A nanobody against a Bacillaceae MmcQ/YjbR protein

The starting design was a 121-residue nanobody that had no reliably modelled position on its target, a predicted DNA-binding protein of the MmcQ/YjbR family from Bacillaceae. All structures and binding effects described here were computed, not measured.

Target sequence: MKQMIEEVCMAQVGAVRDVKEEWGGAIRFTVGGKMFAMLGQNRNGDDIVTLKCAPEKVEQYRHDFSSVVQGYYMNKTHWNSVLLQDSDVPTEVMEQMIGHSYACVVAGLPKKVRESLIL

Starting nanobody: QWQLVESGGGLVQAGGSLRLSCTASGFDLYKNQAGWYRQTAGNEREWVAFITLFDGTIYADSVEGRFTISRDNAKNTVYLQMNSLKPEDTAVYYCAAIDAKRRSSSRYRYWGQGTPVTVSS

In silico complex, binder last:
């Protein structure tokens, strides 16, 4: 599960992988200097991935999947975390959530930065 | 080898709709990022809509809420559904794909020939 998530994140154009030793070795994925995914653990030591999400989809994902909870240490209106142990989120949906998070972050980048990524 | 062919352009009255299609040959569109651009005479190509790997979608502010980009992987085709068209949407519309394996090279952006769209008042 973790390896697939890393591969999908790194397949996104301009993605940069960064290990955050100060956060217990969490892996942060950025585009244009902004985080779109974080692979790490919550306070209980559960493995999670934290992803940005449009506000209108945030609650739908939490309703549809028991493994999807409010974003750990992030703005709850724009971020979800997915519990990875025995997750009820299908692989295809996880891939879509990562793609969606990336798109949300890119849409908020300065115009010049965004253009360098998609041109 | 690698080709993109746009279709679906034409003349339409303001407030109308068009659906543009872009079919890829020689490569799998789902393995690459794709987008729609447009160009008016005397201006640079303007980004309109973009679809990322795994179907993340991004729109220019001028078209958000009116245009929808989508993809049909079985047909190797990307679509642009254009609703509530305005005269300022008049342009030649181009499809583009970016080779994901050559992320930093602008030489590996592939363009179609363009499909003209005219929106009359």
């Amino acid at each position: 599960m973790k390896q697939m998530i890393e591969e999908v994140c790194m397949a996104q154009v301009g993605a940069v992988r960064d290990v955050k030793e100060e956060w217990g070795g969490a892996i942060r994925f950025t585009v244009g200097g902004k985080m779109f995914a974080m692979l790490g653990q919550n306070r209980n030591g559960d493995d999670i991935v934290t992803l940005k999400c449009a506000p209108e989809k945030v609650e739908q994902y939490r309703h549809d999947f028991s493994s999807v909870v409010q974003g750990y240490y992030m703005n709850k209106t724009h971020w979800n975390s997915v519990l990875l142990q025995d997750s009820d989120v299908p692989t295809e949906v996880m891939e879509q959530m990562i793609g969606h998070s990336y798109a949300c972050v890119v849409a908020g980048l300065p115009k010049k930065v965004r253009e360098s990524l998609i041109l | 080898q690698w080709q993109l062919v746009e279709s679906g352009g034409g003349l339409v009255q303001a407030g109308g709709s068009l659906r543009l299609s872009c079919t890829a040959s020689g490569f799998d569109l789902y393995k690459n990022q794709a987008g729609w651009y447009r160009q008016t005479a005397g201006n640079e190509r303007e980004w309109v809509a973009f679809i990322t790997l795994f179907d993340g979608t991004i729109y220019a502010d001028s078209v958000e809420g009116r245009f929808t980009i989508s993809r049909d992987n079985a047909k190797n085709t990307v679509y642009l559904q254009m609703n509530s068209l305005k005269p300022e949407d008049t342009a030649v519309y181009y499809c583009a794909a970016i080779d994901a394996k050559r992320r930093s090279s602008s030489r590996y952006r592939y363009w179609g020939q363009g499909t003209p769209v005219t929106v009359s008042s």

Numbering runs sequentially along each chain, not by an antibody scheme. Each step modified the incumbent, the best design so far, and was judged against it.

Step 1. Changing threonine 57 to leucine and isoleucine 58 to phenylalanine, both in CDR2, made the design rank worse. Neither version had a dependable placement, so contacts could not explain the difference. The starting design remained the incumbent.

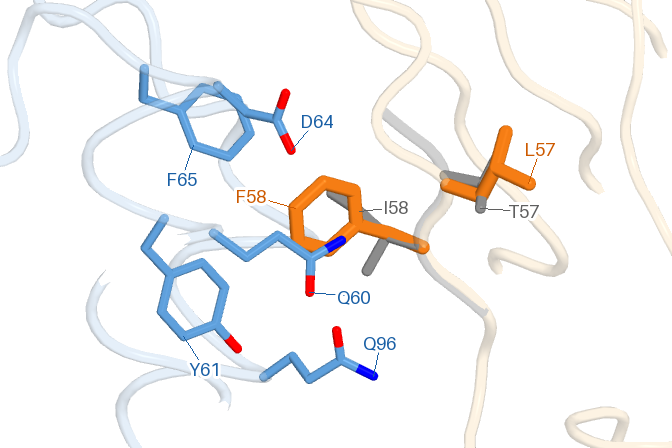
Threonine 57 to leucine and isoleucine 58 to phenylalanine (old side chains gray, new orange), with the old binder laid onto the new pose near target Tyr61 and Phe65 (blue). Only one of the repeated predictions is pictured each time, with dashes for its possible hydrogen bonds; the text counts only contacts that most of the models share.

Step 2. With glutamine 33 to serine, phenylalanine 54 to glycine and arginine 107 to tyrosine, the design ranked far better and became the incumbent. A defined interface appeared. In CDR3, Tyr107 lay against target loop residue Val13 and hydrogen-bonded to the backbone of target Gly14. Ser33 in CDR1 grazed the same valine, while Gly54 in CDR2 skimmed a target helix at Glu95, Gln96 and Gly99. Removing the phenyl ring may have let CDR2 approach that helix, but no substitution was tested alone.

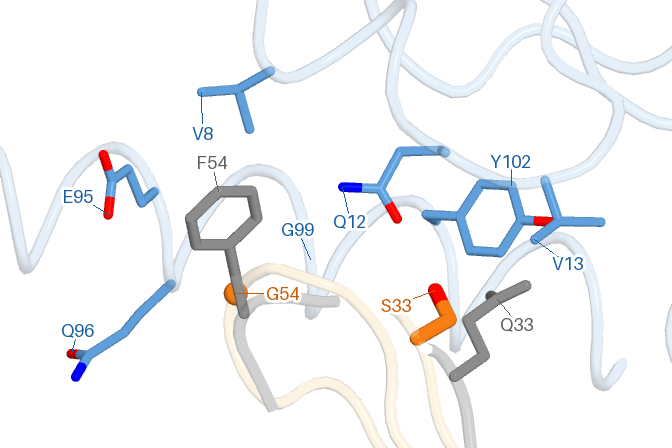
Phenylalanine 54 to glycine and glutamine 33 to serine, with target Val13, Glu95, Gln96 and Gly99.

Step 3. Lysine 101 to arginine and tyrosine 107 to asparagine left the ranking essentially unchanged and were not kept. Position 101 in CDR3 made no persistent contact either way. Asn107 gave up the tyrosine's interactions, while binder Ala100 gained packing against target Ala11, perhaps compensating.

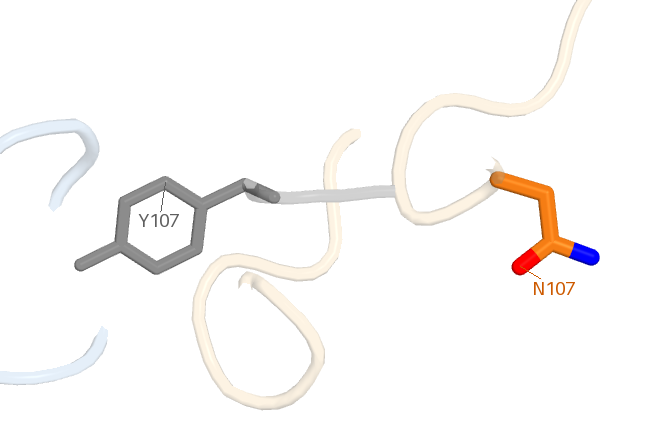
Tyrosine 107 to asparagine, with the old binder laid onto the new pose.

Step 4. Glycine 54 to alanine and glycine 56 to proline were predicted to destabilize the complex greatly. Both CDR2 glycines had skirted the target helix, Gly56 beside target Gly99, His100 and Ala103, and the variant had no clear placement. The loop may have needed glycine's small size or its backbone freedom.

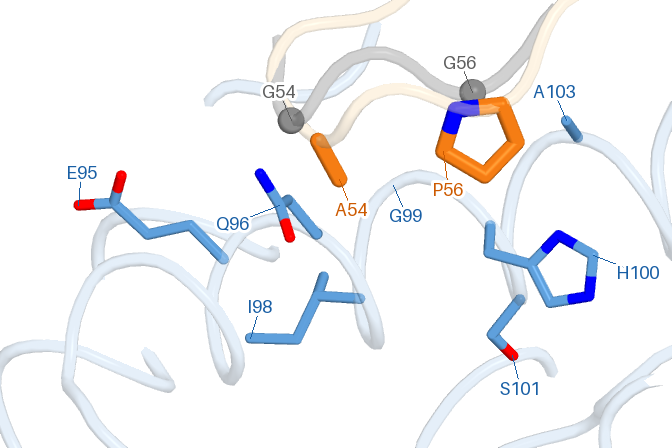
Glycine 54 to alanine and glycine 56 to proline, overlaid on the earlier pose near target Gly99 and His100.

Step 5. Aspartate 28 to threonine, threonine 52 to methionine and arginine 109 to histidine ranked far worse. Asp28 in CDR1 had made no lasting contact, but Thr52 in CDR2 had rested on target Tyr102. Arg109 in CDR3 had hydrogen-bonded to the target backbone at Ile118 and Leu119, also packing against the latter. The defined interface vanished, with no single culprit evident.

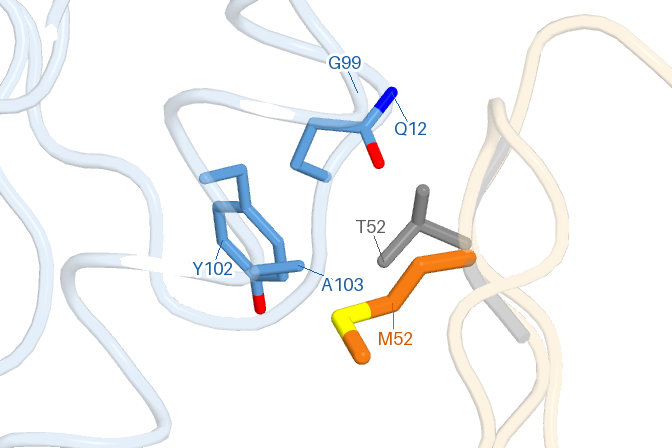
Threonine 52 to methionine, with target Gln12 and Tyr102.

Step 6. The combination of glycine 54 to tyrosine, isoleucine 98 to arginine and tyrosine 107 to phenylalanine ranked far worse. Ile98 in CDR3 had shared target Val13 with Tyr107, whereas the variant found no settled position. A charge beside that valine, or a ring restored at 54, could have been responsible.

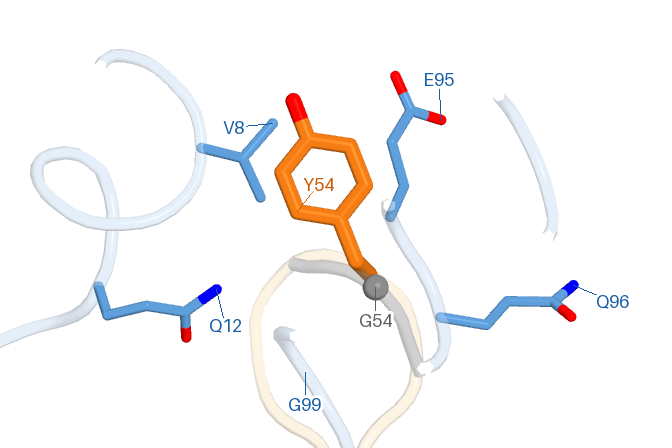
Glycine 54 to tyrosine, with target Glu95, Gln96 and Gly99.

Step 7. For serine 33 to threonine, glycine 54 to asparagine and tyrosine 107 to methionine, the prediction was a large destabilization. Their former contacts with the target loop and helix gave way to an uncertain pose. Since step 3 had tolerated losing the tyrosine, added bulk at 54 or 33 seemed the likelier cause.

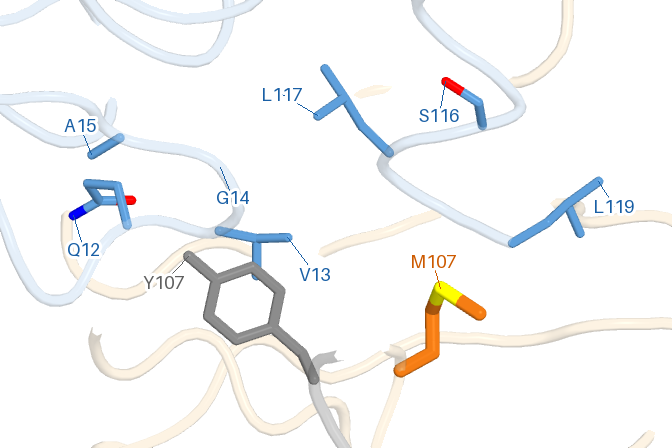
Tyrosine 107 to methionine, overlaid on the earlier pose near target Val13 and Gly14.

Step 8. Changing glycine 56 to glutamine and isoleucine 58 to glutamate gave a far worse ranking, with no trustworthy pose. Ile58 had covered target Ala103 and Val106, a nonpolar helical patch ill suited to a carboxylate. Glutamine may also have crowded the helix where Gly56 had only brushed it.

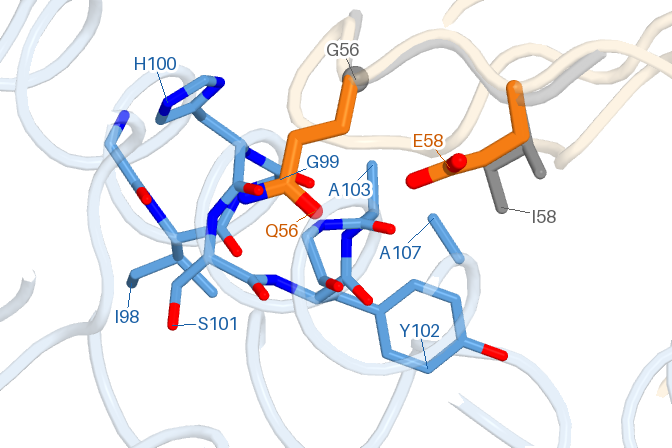
Glycine 56 to glutamine and isoleucine 58 to glutamate, overlaid on the earlier pose near target His100 and Ala103.

Step 9. Glycine 56 to asparagine with tyrosine 107 to asparagine was predicted to destabilize the complex severely, and the nanobody lost its defined seat. Asn107 had been tolerated in step 3, which pointed to position 56 and its close approach to the target helix.

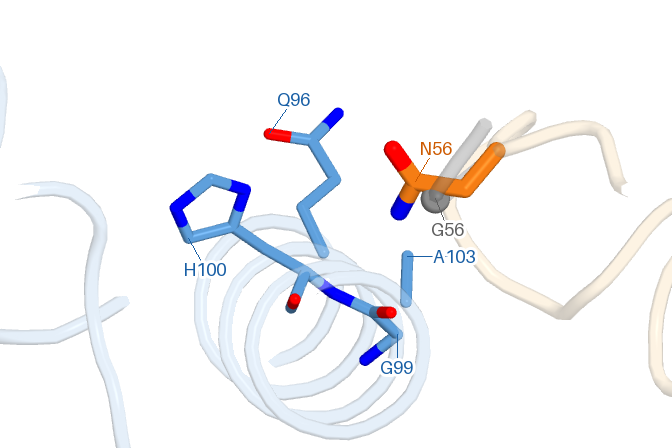
Glycine 56 to asparagine, with target Gly99, His100 and Ala103.

Step 10. A variant carrying glycine 56 to isoleucine and lysine 101 to serine ranked far worse and could not be placed reliably. Lys101 had held no stable contact, so suspicion again fell on replacing the glycine.

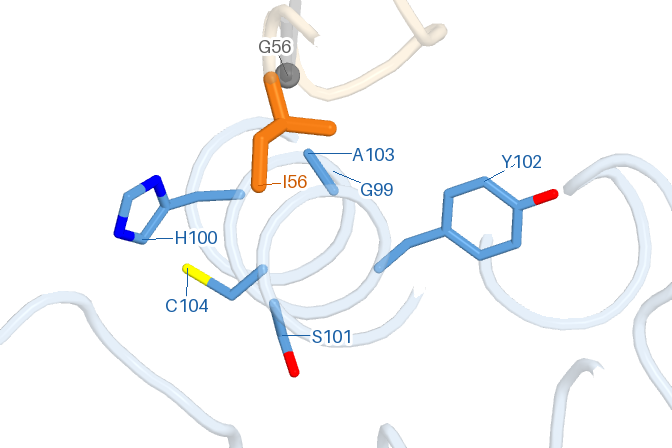
Glycine 56 to isoleucine, overlaid on the earlier pose near target His100 and Ala103.

Step 11. Leucine 53 to isoleucine and alanine 100 to valine were predicted to stabilize the complex, giving a new incumbent. In CDR2, residue 53 shifted its packing from target Val8 to Ala11 and retained its backbone hydrogen bond to target Gln12. In CDR3, Val100 reached target Ala11 as well as the Val13 that alanine had touched. Tyr107 also moved its hydrogen bond from the backbone of target Gly14 to that of Leu117. Together, the two beta-branched side chains probably fitted this small hydrophobic patch more closely.

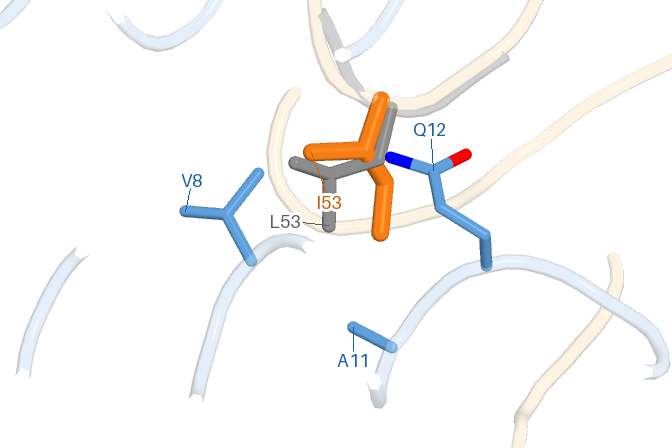
Leucine 53 to isoleucine, with target Val8, Ala11 and Gln12.

Step 12. With threonine 52 to arginine, threonine 57 to phenylalanine and tyrosine 107 to isoleucine, the design ranked far worse, and its pose became uncertain. Thr52 had leaned on target Tyr102 and Thr57 had grazed target Ala103. Larger residues may not have fitted there, although losing Tyr107's contacts could also have mattered.

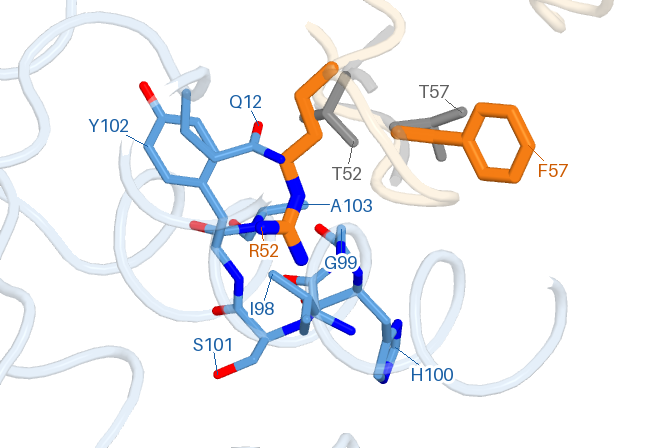
Threonine 52 to arginine and threonine 57 to phenylalanine, overlaid on the earlier pose near target Tyr102 and Ala103.

Step 13. Threonine 57 to isoleucine and isoleucine 58 to valine ranked about level with the incumbent, which stayed. Residue 57 still only brushed target Ala103. Val58 kept the packing against target Ala103 and Val106 but lost the isoleucine's reach to target Ala107, suggesting that a smaller aliphatic group sufficed.

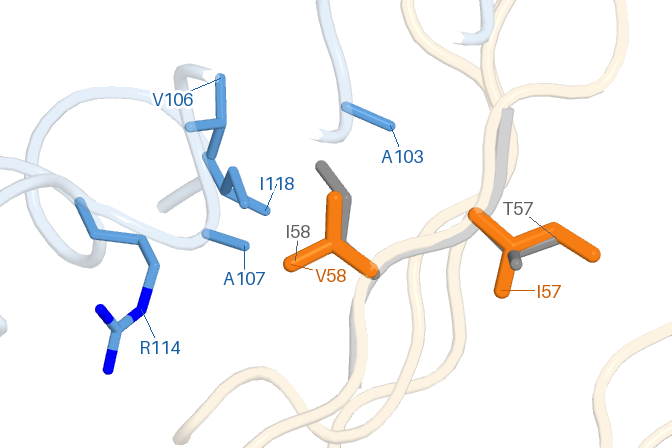
Threonine 57 to isoleucine and isoleucine 58 to valine, with target Ala103, Val106 and Ala107.

Step 14. Isoleucine 53 to serine, isoleucine 58 to glutamate and isoleucine 98 to methionine brought a large predicted destabilization and no dependable pose. The isoleucines had covered target Ala11, the patch around target Val106, and target Val13, respectively. Polar replacements at the first two plausibly undid that hydrophobic packing.

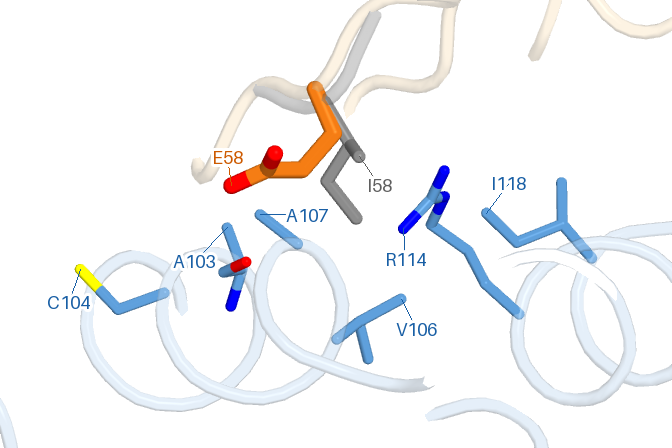
Isoleucine 58 to glutamate, overlaid on the earlier pose near target Ala103 and Val106.

Step 15. Threonine 52 to phenylalanine together with glycine 54 to leucine ranked far worse, leaving the interface undefined. Both small residues had faced the target helix, at Tyr102 and around Gly99, so the extra bulk probably held CDR2 away.

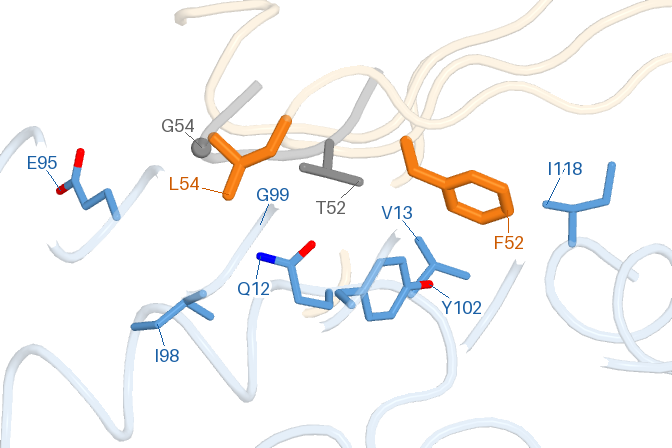
Threonine 52 to phenylalanine and glycine 54 to leucine, with target Glu95, Gly99 and Tyr102.

Step 16. Threonine 52 to tyrosine, isoleucine 98 to phenylalanine and tyrosine 107 to methionine were predicted to destabilize the complex strongly. No clear arrangement replaced the old packing against target Tyr102 and Val13. Aromatic rings may have been too large for sites that had held compact, branched side chains.

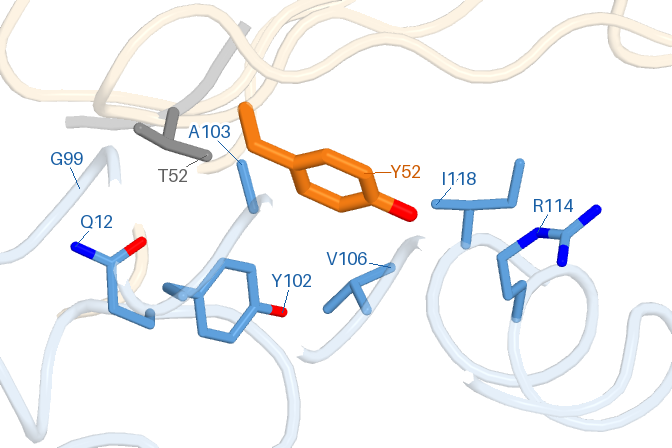
Threonine 52 to tyrosine, with target Tyr102, Ala103 and Val106.

Step 17. With serine 105 to glycine and arginine 109 to histidine, both in CDR3, the design ranked better and became the incumbent. Residue 105 had no persistent contact before or after. His109 kept the hydrogen bond to the backbone of target Ile118 but lost the arginine's interactions with target Leu119, so the contacts did not explain the gain. In hindsight, Met52 became the stronger suspect in step 5, which had also included His109.

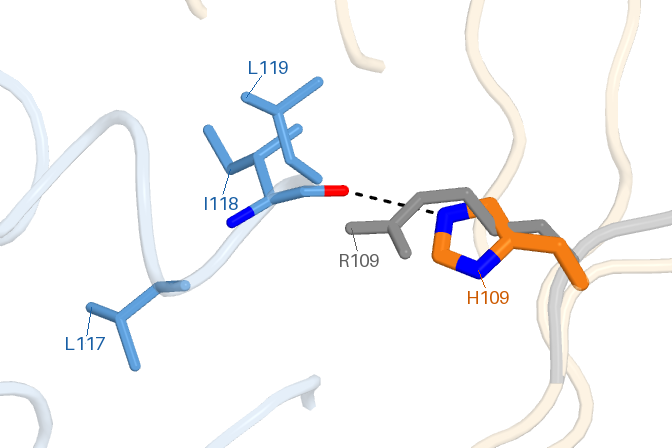
Arginine 109 to histidine, with target Leu117, Ile118 and Leu119.

That incumbent was the best design overall. It carried the substitutions from steps 2, 11 and 17, ranked far better than the start and had a confidently predicted interface.

Final nanobody: QWQLVESGGGLVQAGGSLRLSCTASGFDLYKNSAGWYRQTAGNEREWVAFITIGDGTIYADSVEGRFTISRDNAKNTVYLQMNSLKPEDTAVYYCAAIDVKRRSGSYYHYWGQGTPVTVSS

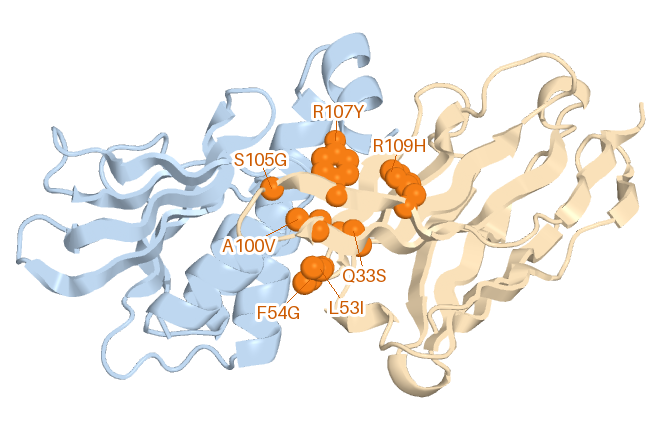
The final complex, with the target pale blue, the nanobody pale orange and side chains that differ from the start as orange spheres.

The predictions favored a binder that covered target Ala11 and Val13 with branched hydrophobic residues, here Ile53, Ile98 and Val100, supported by Phe50, Arg102 and Tyr107. Along the target helix from Glu95 to Val106, they favored a compact CDR2: glycines at 54 and 56, threonine at 52 against target Tyr102, and isoleucine or valine at 58.

Near the target's C-terminus, binder Tyr37, Tyr107 and His109 supplied hydrogen bonds to the backbone. The framework added aromatic packing from Tyr37 and Trp47 and a salt bridge from Asp61 to target Arg114, although these framework positions were never varied.

The changes to avoid, as inferred from combined substitutions, were replacing either CDR2 glycine, enlarging residue 52, and putting charge at 58 or 98, where the modelled target surface was nonpolar.